Tuning a nanobody against a BolA family protein

The target is a BolA family transcriptional regulator from Pseudomonadota.

Target sequence: MIQDIIKQRLAFLEPSHISLKDLSDLHKGHTGNTGGGHFDLEITSSHFLGKSTIMRHRLVYDALKDLIPEKIHALSIKADLP

Starting nanobody, numbered sequentially along the chain: EVQLVESGGGVVQPGGSLRLSCAASGFTISGRDMYWYRQAAGIERELIASIFPLGVTAYVDSVKGRFTISRDNSENTMYLQMNSLRAEDTGLYYCASDPSPNIFDDNEENLYWGQGTLVTVSS

Predicted starting complex, target first:
Amino acid sequence: MIQDIIKQRLAFLEPSHISLKDLSDLHKGHTGNTGGGHFDLEITSSHFLGKSTIMRHRLVYDALKDLIPEKIHALSIKADLP
Amino acid sequence: EVQLVESGGGVVQPGGSLRLSCAASGFTISGRDMYWYRQAAGIERELIASIFPLGVTAYVDSVKGRFTISRDNSENTMYLQMNSLRAEDTGLYYCASDPSPNIFDDNEENLYWGQGTLVTVSS
Repeated sequence: MIQDIIKQRLAFLEPSHISLKDLSDLHKGHTGNTGGGHFDLEITSSHFLGKSTIMRHRLVYDALKDLIPEKIHALSIKADLP
Repeated sequence: EVQLVESGGGVVQPGGSLRLSCAASGFTISGRDMYWYRQAAGIERELIASIFPLGVTAYVDSVKGRFTISRDNSENTMYLQMNSLRAEDTGLYYCASDPSPNIFDDNEENLYWGQGTLVTVSS
């Protein structure tokens, strides 16, 4: 399942919390004939310590970007220290 | 000439909404990471939202769920929709862009910066 793939891709961050919400039901009329879902991702990780906020966002984006748009149609990220 | 110009700031009551715009000229935004920052009096400028190629967004905790970053590549413009505004949201809001597509540099000094637009949330 795509949610398991996303969590596996982020495992290198050893998250203390990870929450992935599928928001596809809230995006009626946004059809591009893609199979991808709309996700809201929240992740906390001590691996963000010492990194700028830009770098935290980029680490998550880079891990997932090759899944877009075919597996992930839209993605919103929150990346925090524990 | 590379230029970013913010607009849409103003005075609003707590609980209100504003939409900020960031119009780019001299380059195209579609392949670039772009950001909104804010700076309150006496505080260092802070990143609050990011938008990446392919439309992925990221937010800091203090604005997640209230603010929405977006862009319109055909108008070469980025936006920040600000809802449920609070007094602590008062500050100068800047847009910023990576200087080259598909190249990331986390040094804020290397970004293209706008001049800022003032948002004041007061009763």

None of these binders has been made or assayed, so every structure and binding effect is a prediction.

The first variant combines three swaps in the binder's CDR2: F52S, G55K and Y59R. F52 rests against the target's H57, R58 and Y61, G55 grazes target L75, and Y59 shares a backbone hydrogen bond with target I77. If we introduce these swaps, we should see far looser binding. The variant finds no reliable placement, and no single swap can be blamed. The starting sequence remains the working design.

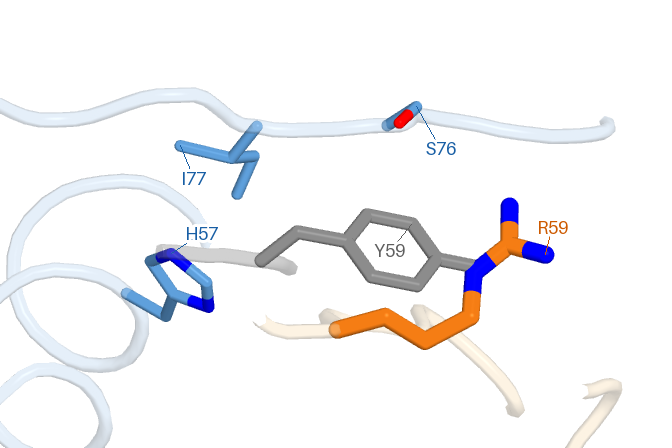
Y59R near target H57, S76 and I77, with the old side chain gray, the new one orange and target residues blue. Dashes in these pictures mark polar contacts in a single prediction; the text counts only contacts that most of the models share.

F52V alone replaces the ring lying on the target's helical residues H57, R58 and Y61. If tested, it should come out far behind the working design. No convincing complex forms, probably because the short, branched valine cannot span that surface.

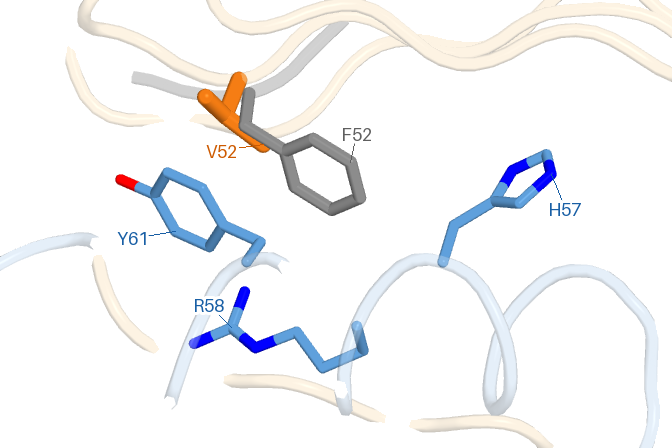
F52V laid onto the earlier design's pose, with target H57, R58 and Y61.

In CDR3, F104M replaces a ring touching target I54, M55 and R58. In the prediction, the swap appears neutral, and F104 stays. Methionine makes no lasting contact, which suggests that the ring's packing adds little.

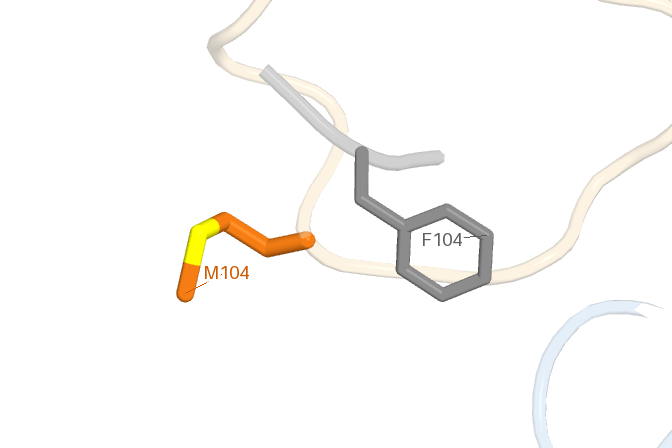
F104M, with the old binder laid onto the new pose and no target residue close enough to draw.

The next variant joins F52L, at the contact with the target helix, to S100D and N110D, where neither old residue steadily touches the target. Modelling places it far below the working design. It has no dependable binding position. Leucine may be a poor substitute for a flat ring, though the added negative charges could also matter.

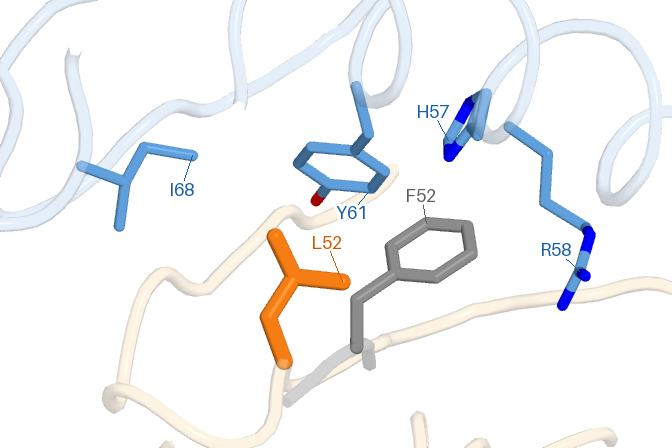
F52L with target H57, R58, Y61 and I68.

F52N puts a small amide in place of the ring against target H57, R58 and Y61. Against the working design, it is predicted to underperform by a wide margin. The binder no longer docks reliably, plausibly because asparagine offers too little nonpolar surface.

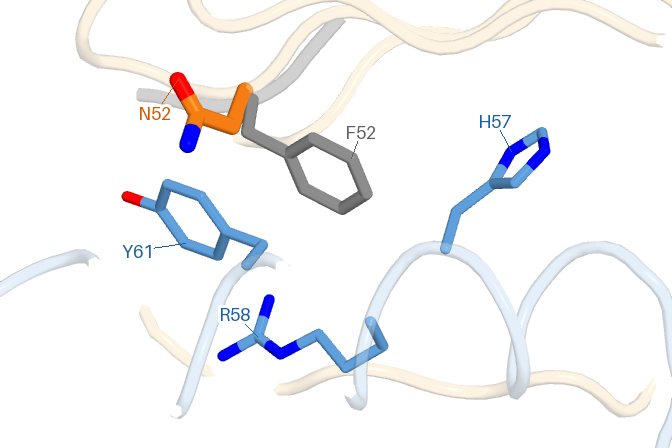
F52N laid onto the earlier design's pose, beside target H57, R58 and Y61.

S50T, G55N and N102D come together. S50 hydrogen-bonds to target H57, G55 brushes target L75, and N102 has no regular partner. If we make these swaps, we expect tighter binding, and this variant becomes the working design. T50 keeps the hydrogen bond and adds packing against target H57, while N55 touches target A74 and bonds backbone to backbone with target L75. D102 stays unengaged, and binder P53 eases away from target Y61. A closer CDR2 fit may explain the gain, but the swaps share the credit.

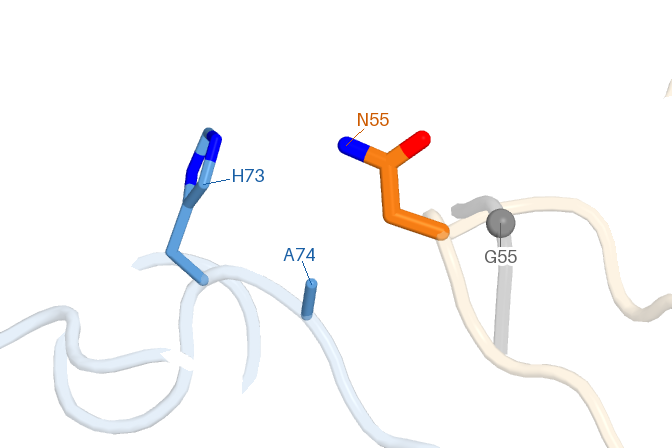
G55N with target H73 and A74.

T50S, L54G and N55R alter the residues meeting the target's H57, its I68, and its A74 and L75, respectively. If tested, this variant should come out about level with the working design, so it is not kept. S50 retains both contacts with target H57, G54 only skims target I68 and H73, and R55 adds packing on target H73. Binder P53, V56 and D98 gain contacts with target Y61, I68 and R58, respectively, perhaps offsetting the lost leucine.

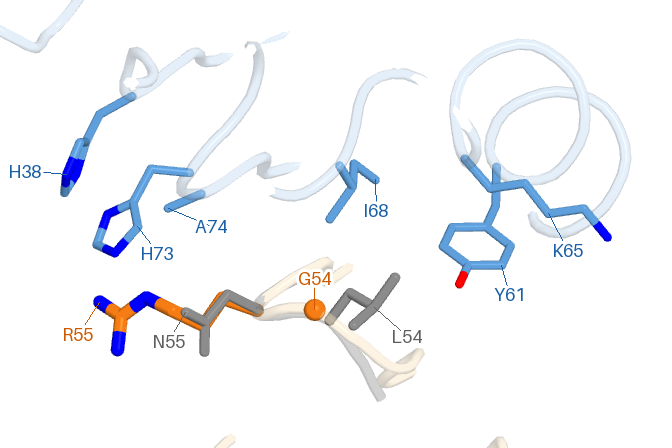
N55R and L54G with target H38, Y61, K65, I68, H73 and A74.

F52Y adds a hydroxyl to the ring lying against target H57, R58 and Y61. In the model, this appears to compromise binding severely. Tyrosine still touches target H57 and Y61 and hydrogen-bonds to the backbone of target R58. However, binder T50 loses its packing on target H57, and binder V56 trades target I77 for I68. The site seems too snug to accept the hydroxyl without disturbing its neighbours.

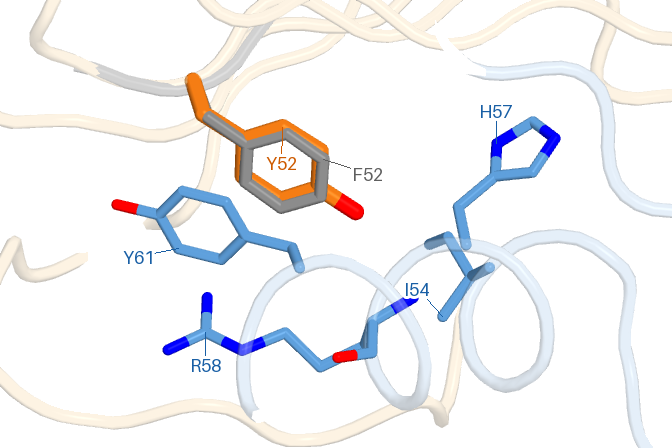
F52Y with target I54, H57, R58 and Y61.

P53F replaces a proline that only grazes target Y61. The calculation places it far below the working design. The new ring does lie against Y61, but binder T50 loses both contacts with target H57, and binder N55 leaves target A74. Proline's restricted backbone may hold CDR2 in shape, or the larger ring may push the loop aside.

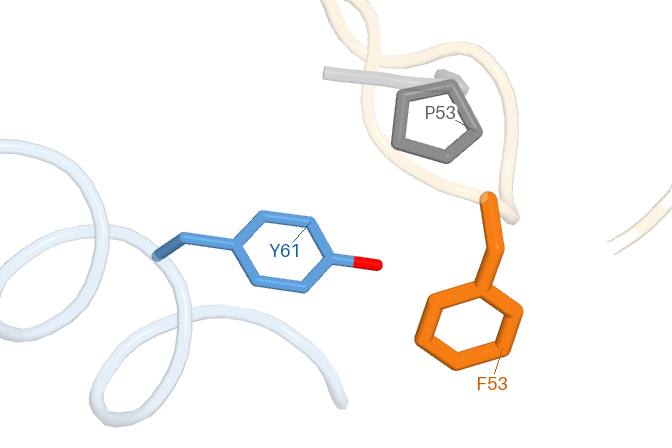
P53F with target Y61.

The next swaps are L54Q, V56L and D106N. L54 touches target I68, V56 nestles among target Y61, L75 and I77, and D106 skims target I54 and M55. This set is predicted to fall far short of the working design. No reliable complex emerges. Crowding at binder position 56 is one possible cause, but the three effects cannot be separated.

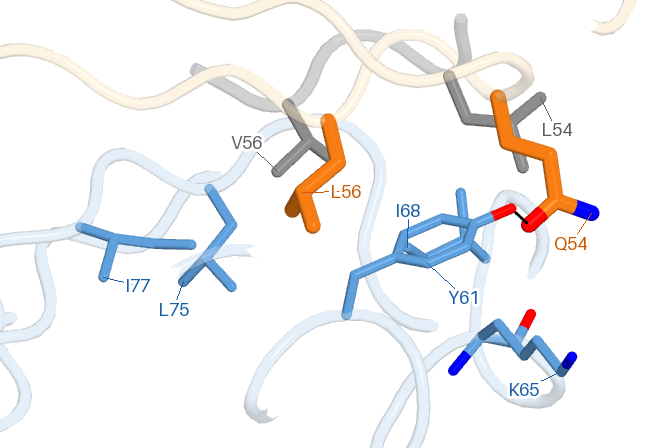
V56L and L54Q with target Y61, K65, I68, L75 and I77.

N55G reverts the residue that touches target A74 and bonds to the backbone of target L75. If we introduce it, we should see roughly steady binding, and N55 stays. Glycine keeps only a glancing contact with L75. Asparagine's contacts therefore seem dispensable here, and G55N alone is unlikely to explain the earlier gain.

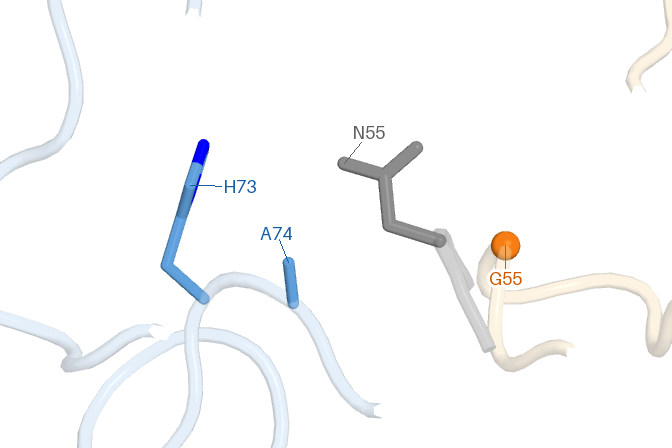
N55G with target H73 and A74.

F52R puts a long, charged side chain in place of the ring on target H57, R58 and Y61. If tested, it should finish far behind the working design. The binder has no settled placement. Repulsion from target R58 may contribute, but uncharged replacements also fare badly, so losing phenylalanine's fit is the simpler inference.

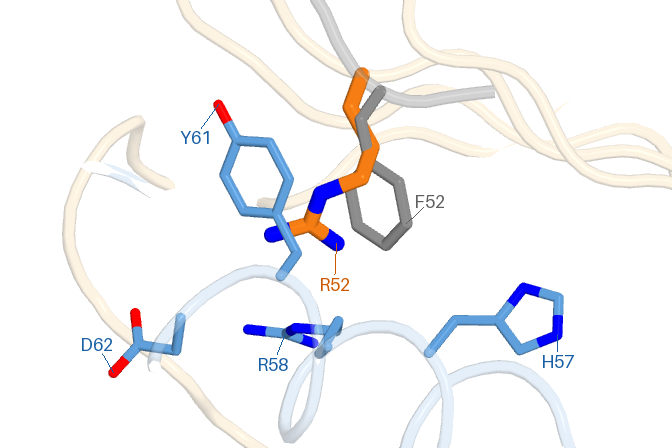
F52R with target H57, R58, Y61 and D62.

D98N removes a negative charge from a CDR3 residue with no steady hold on the target. In the prediction, it appears to boost binding, and it joins the working design. N98 has no steady partner either, so the contacts do not explain the gain. An effect on loop shape or overall charge is possible.

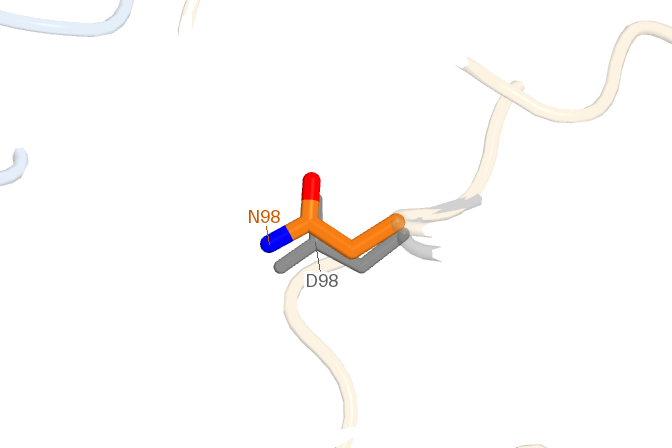
D98N, with no target residue close enough to draw.

D33E, L54N and D106T span all three CDRs. D33 forms a salt bridge with target R58, L54 touches target I68, and D106 now rests on target I54. Modelling places the variant below the working design. E33 and N54 keep their predecessors' partners, while T106 moves to target M55. Binder F104 loses its packing on target I54 and M55 and gains a backbone hydrogen bond to target R58. Poorer nonpolar packing may contribute, though no swap is isolated.

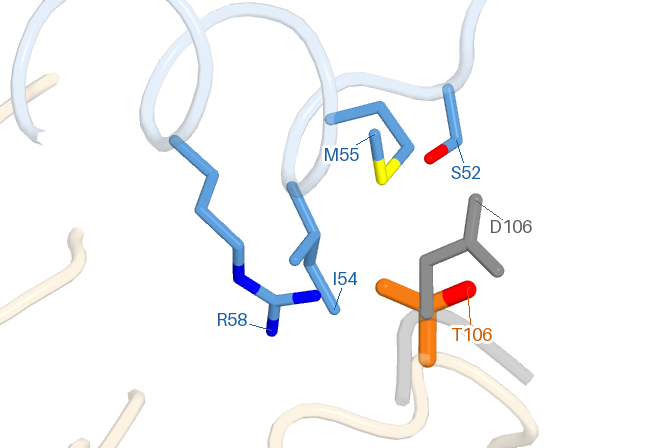
D106T with target S52, I54, M55 and R58.

T57I changes a binder residue whose backbone pairs with target L75 and I77. Set against the working design, it is expected to underperform. The backbone bonds survive, isoleucine touches target S76, and binder K64 gains a salt bridge with target E42, but binder V56 loses target I77. The smaller, polar threonine may let the paired strands sit together better.

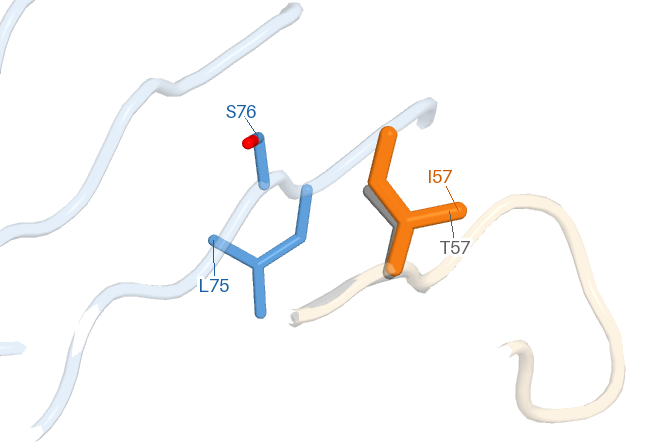
T57I with target L75 and S76.

F52Q, N55I and V56Y all fall in CDR2. F52 lies on the target helix, N55 engages target H73, A74 and L75, and V56 contacts target Y61, L75 and I77. If we introduce all three, we expect much looser binding. No trustworthy arrangement appears. Losing F52 could suffice, judging by the single swaps there, so little can be concluded about the other two.

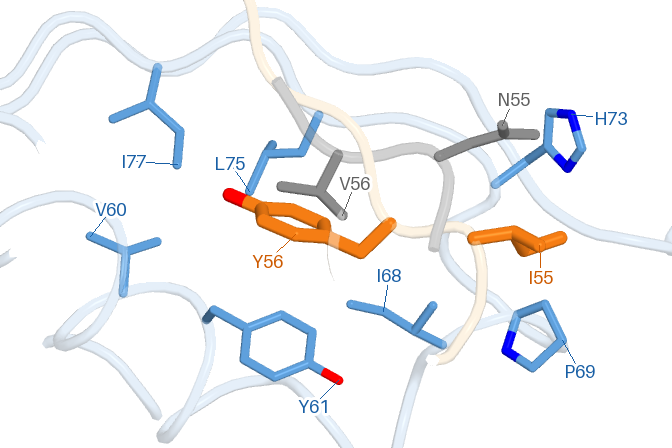
V56Y and N55I with target V60, Y61, I68, P69, H73, L75 and I77.

T50S and N55G are combined with S100T. T50 bonds to and leans on target H57, N55 meets target H73, A74 and L75, and S100 has no steady partner. If tested, this variant should come out behind the working design. S50 keeps only the hydrogen bond, G55 just brushes target L75, and T100 stays unengaged, although binder L54 gains target Y61 and K65. Each reversion is tolerated in an earlier variant, so losing contacts at both positions may be the cost, but S100T could also contribute.

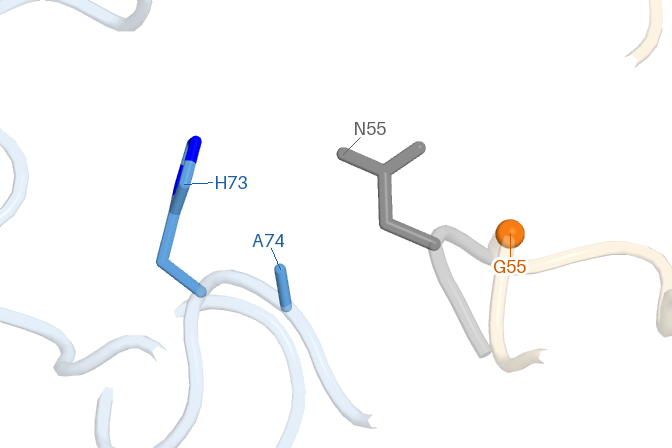
N55G beside target H73 and A74.

The best design overall carries S50T, G55N, D98N and N102D. It is predicted to bind far better than the start, with moderate confidence in the modelled interface.

Final sequence: EVQLVESGGGVVQPGGSLRLSCAASGFTISGRDMYWYRQAAGIERELIATIFPLNVTAYVDSVKGRFTISRDNSENTMYLQMNSLRAEDTGLYYCASNPSPDIFDDNEENLYWGQGTLVTVSS

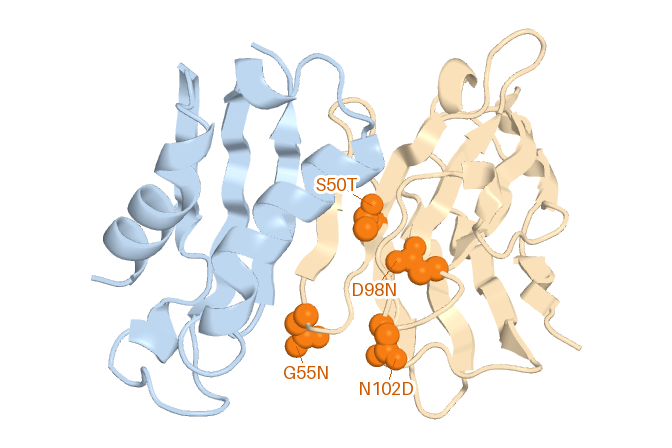
The final complex, with the target pale blue, the binder pale orange and side chains that differ from the start as orange spheres.

The predictions favor a binder whose CDR2 covers the target's helix and pairs with its neighbouring strand. The clearest preference is phenylalanine at binder position 52, against target H57, R58 and Y61. Smaller, polar and charged replacements all fare far worse, as does tyrosine. The backbones of binder N55, T57 and Y59 pair with target L75 and I77, with threonine preferred to isoleucine at 57. Proline at 53 and a compact valine at 56 are worth keeping, though valine is never changed alone. T50 and N55 look useful together, and neutral asparagine is favored over aspartate at 98.

Around this core, binder D33, D61 and K64 form modelled salt bridges with target R58, K78 and D40, respectively. Binder Y35, L47 and F104 cover the patch around target I54, with methionine tolerated at 104. The predictions discourage bulky swaps in CDR2 that gain one contact while displacing those around it.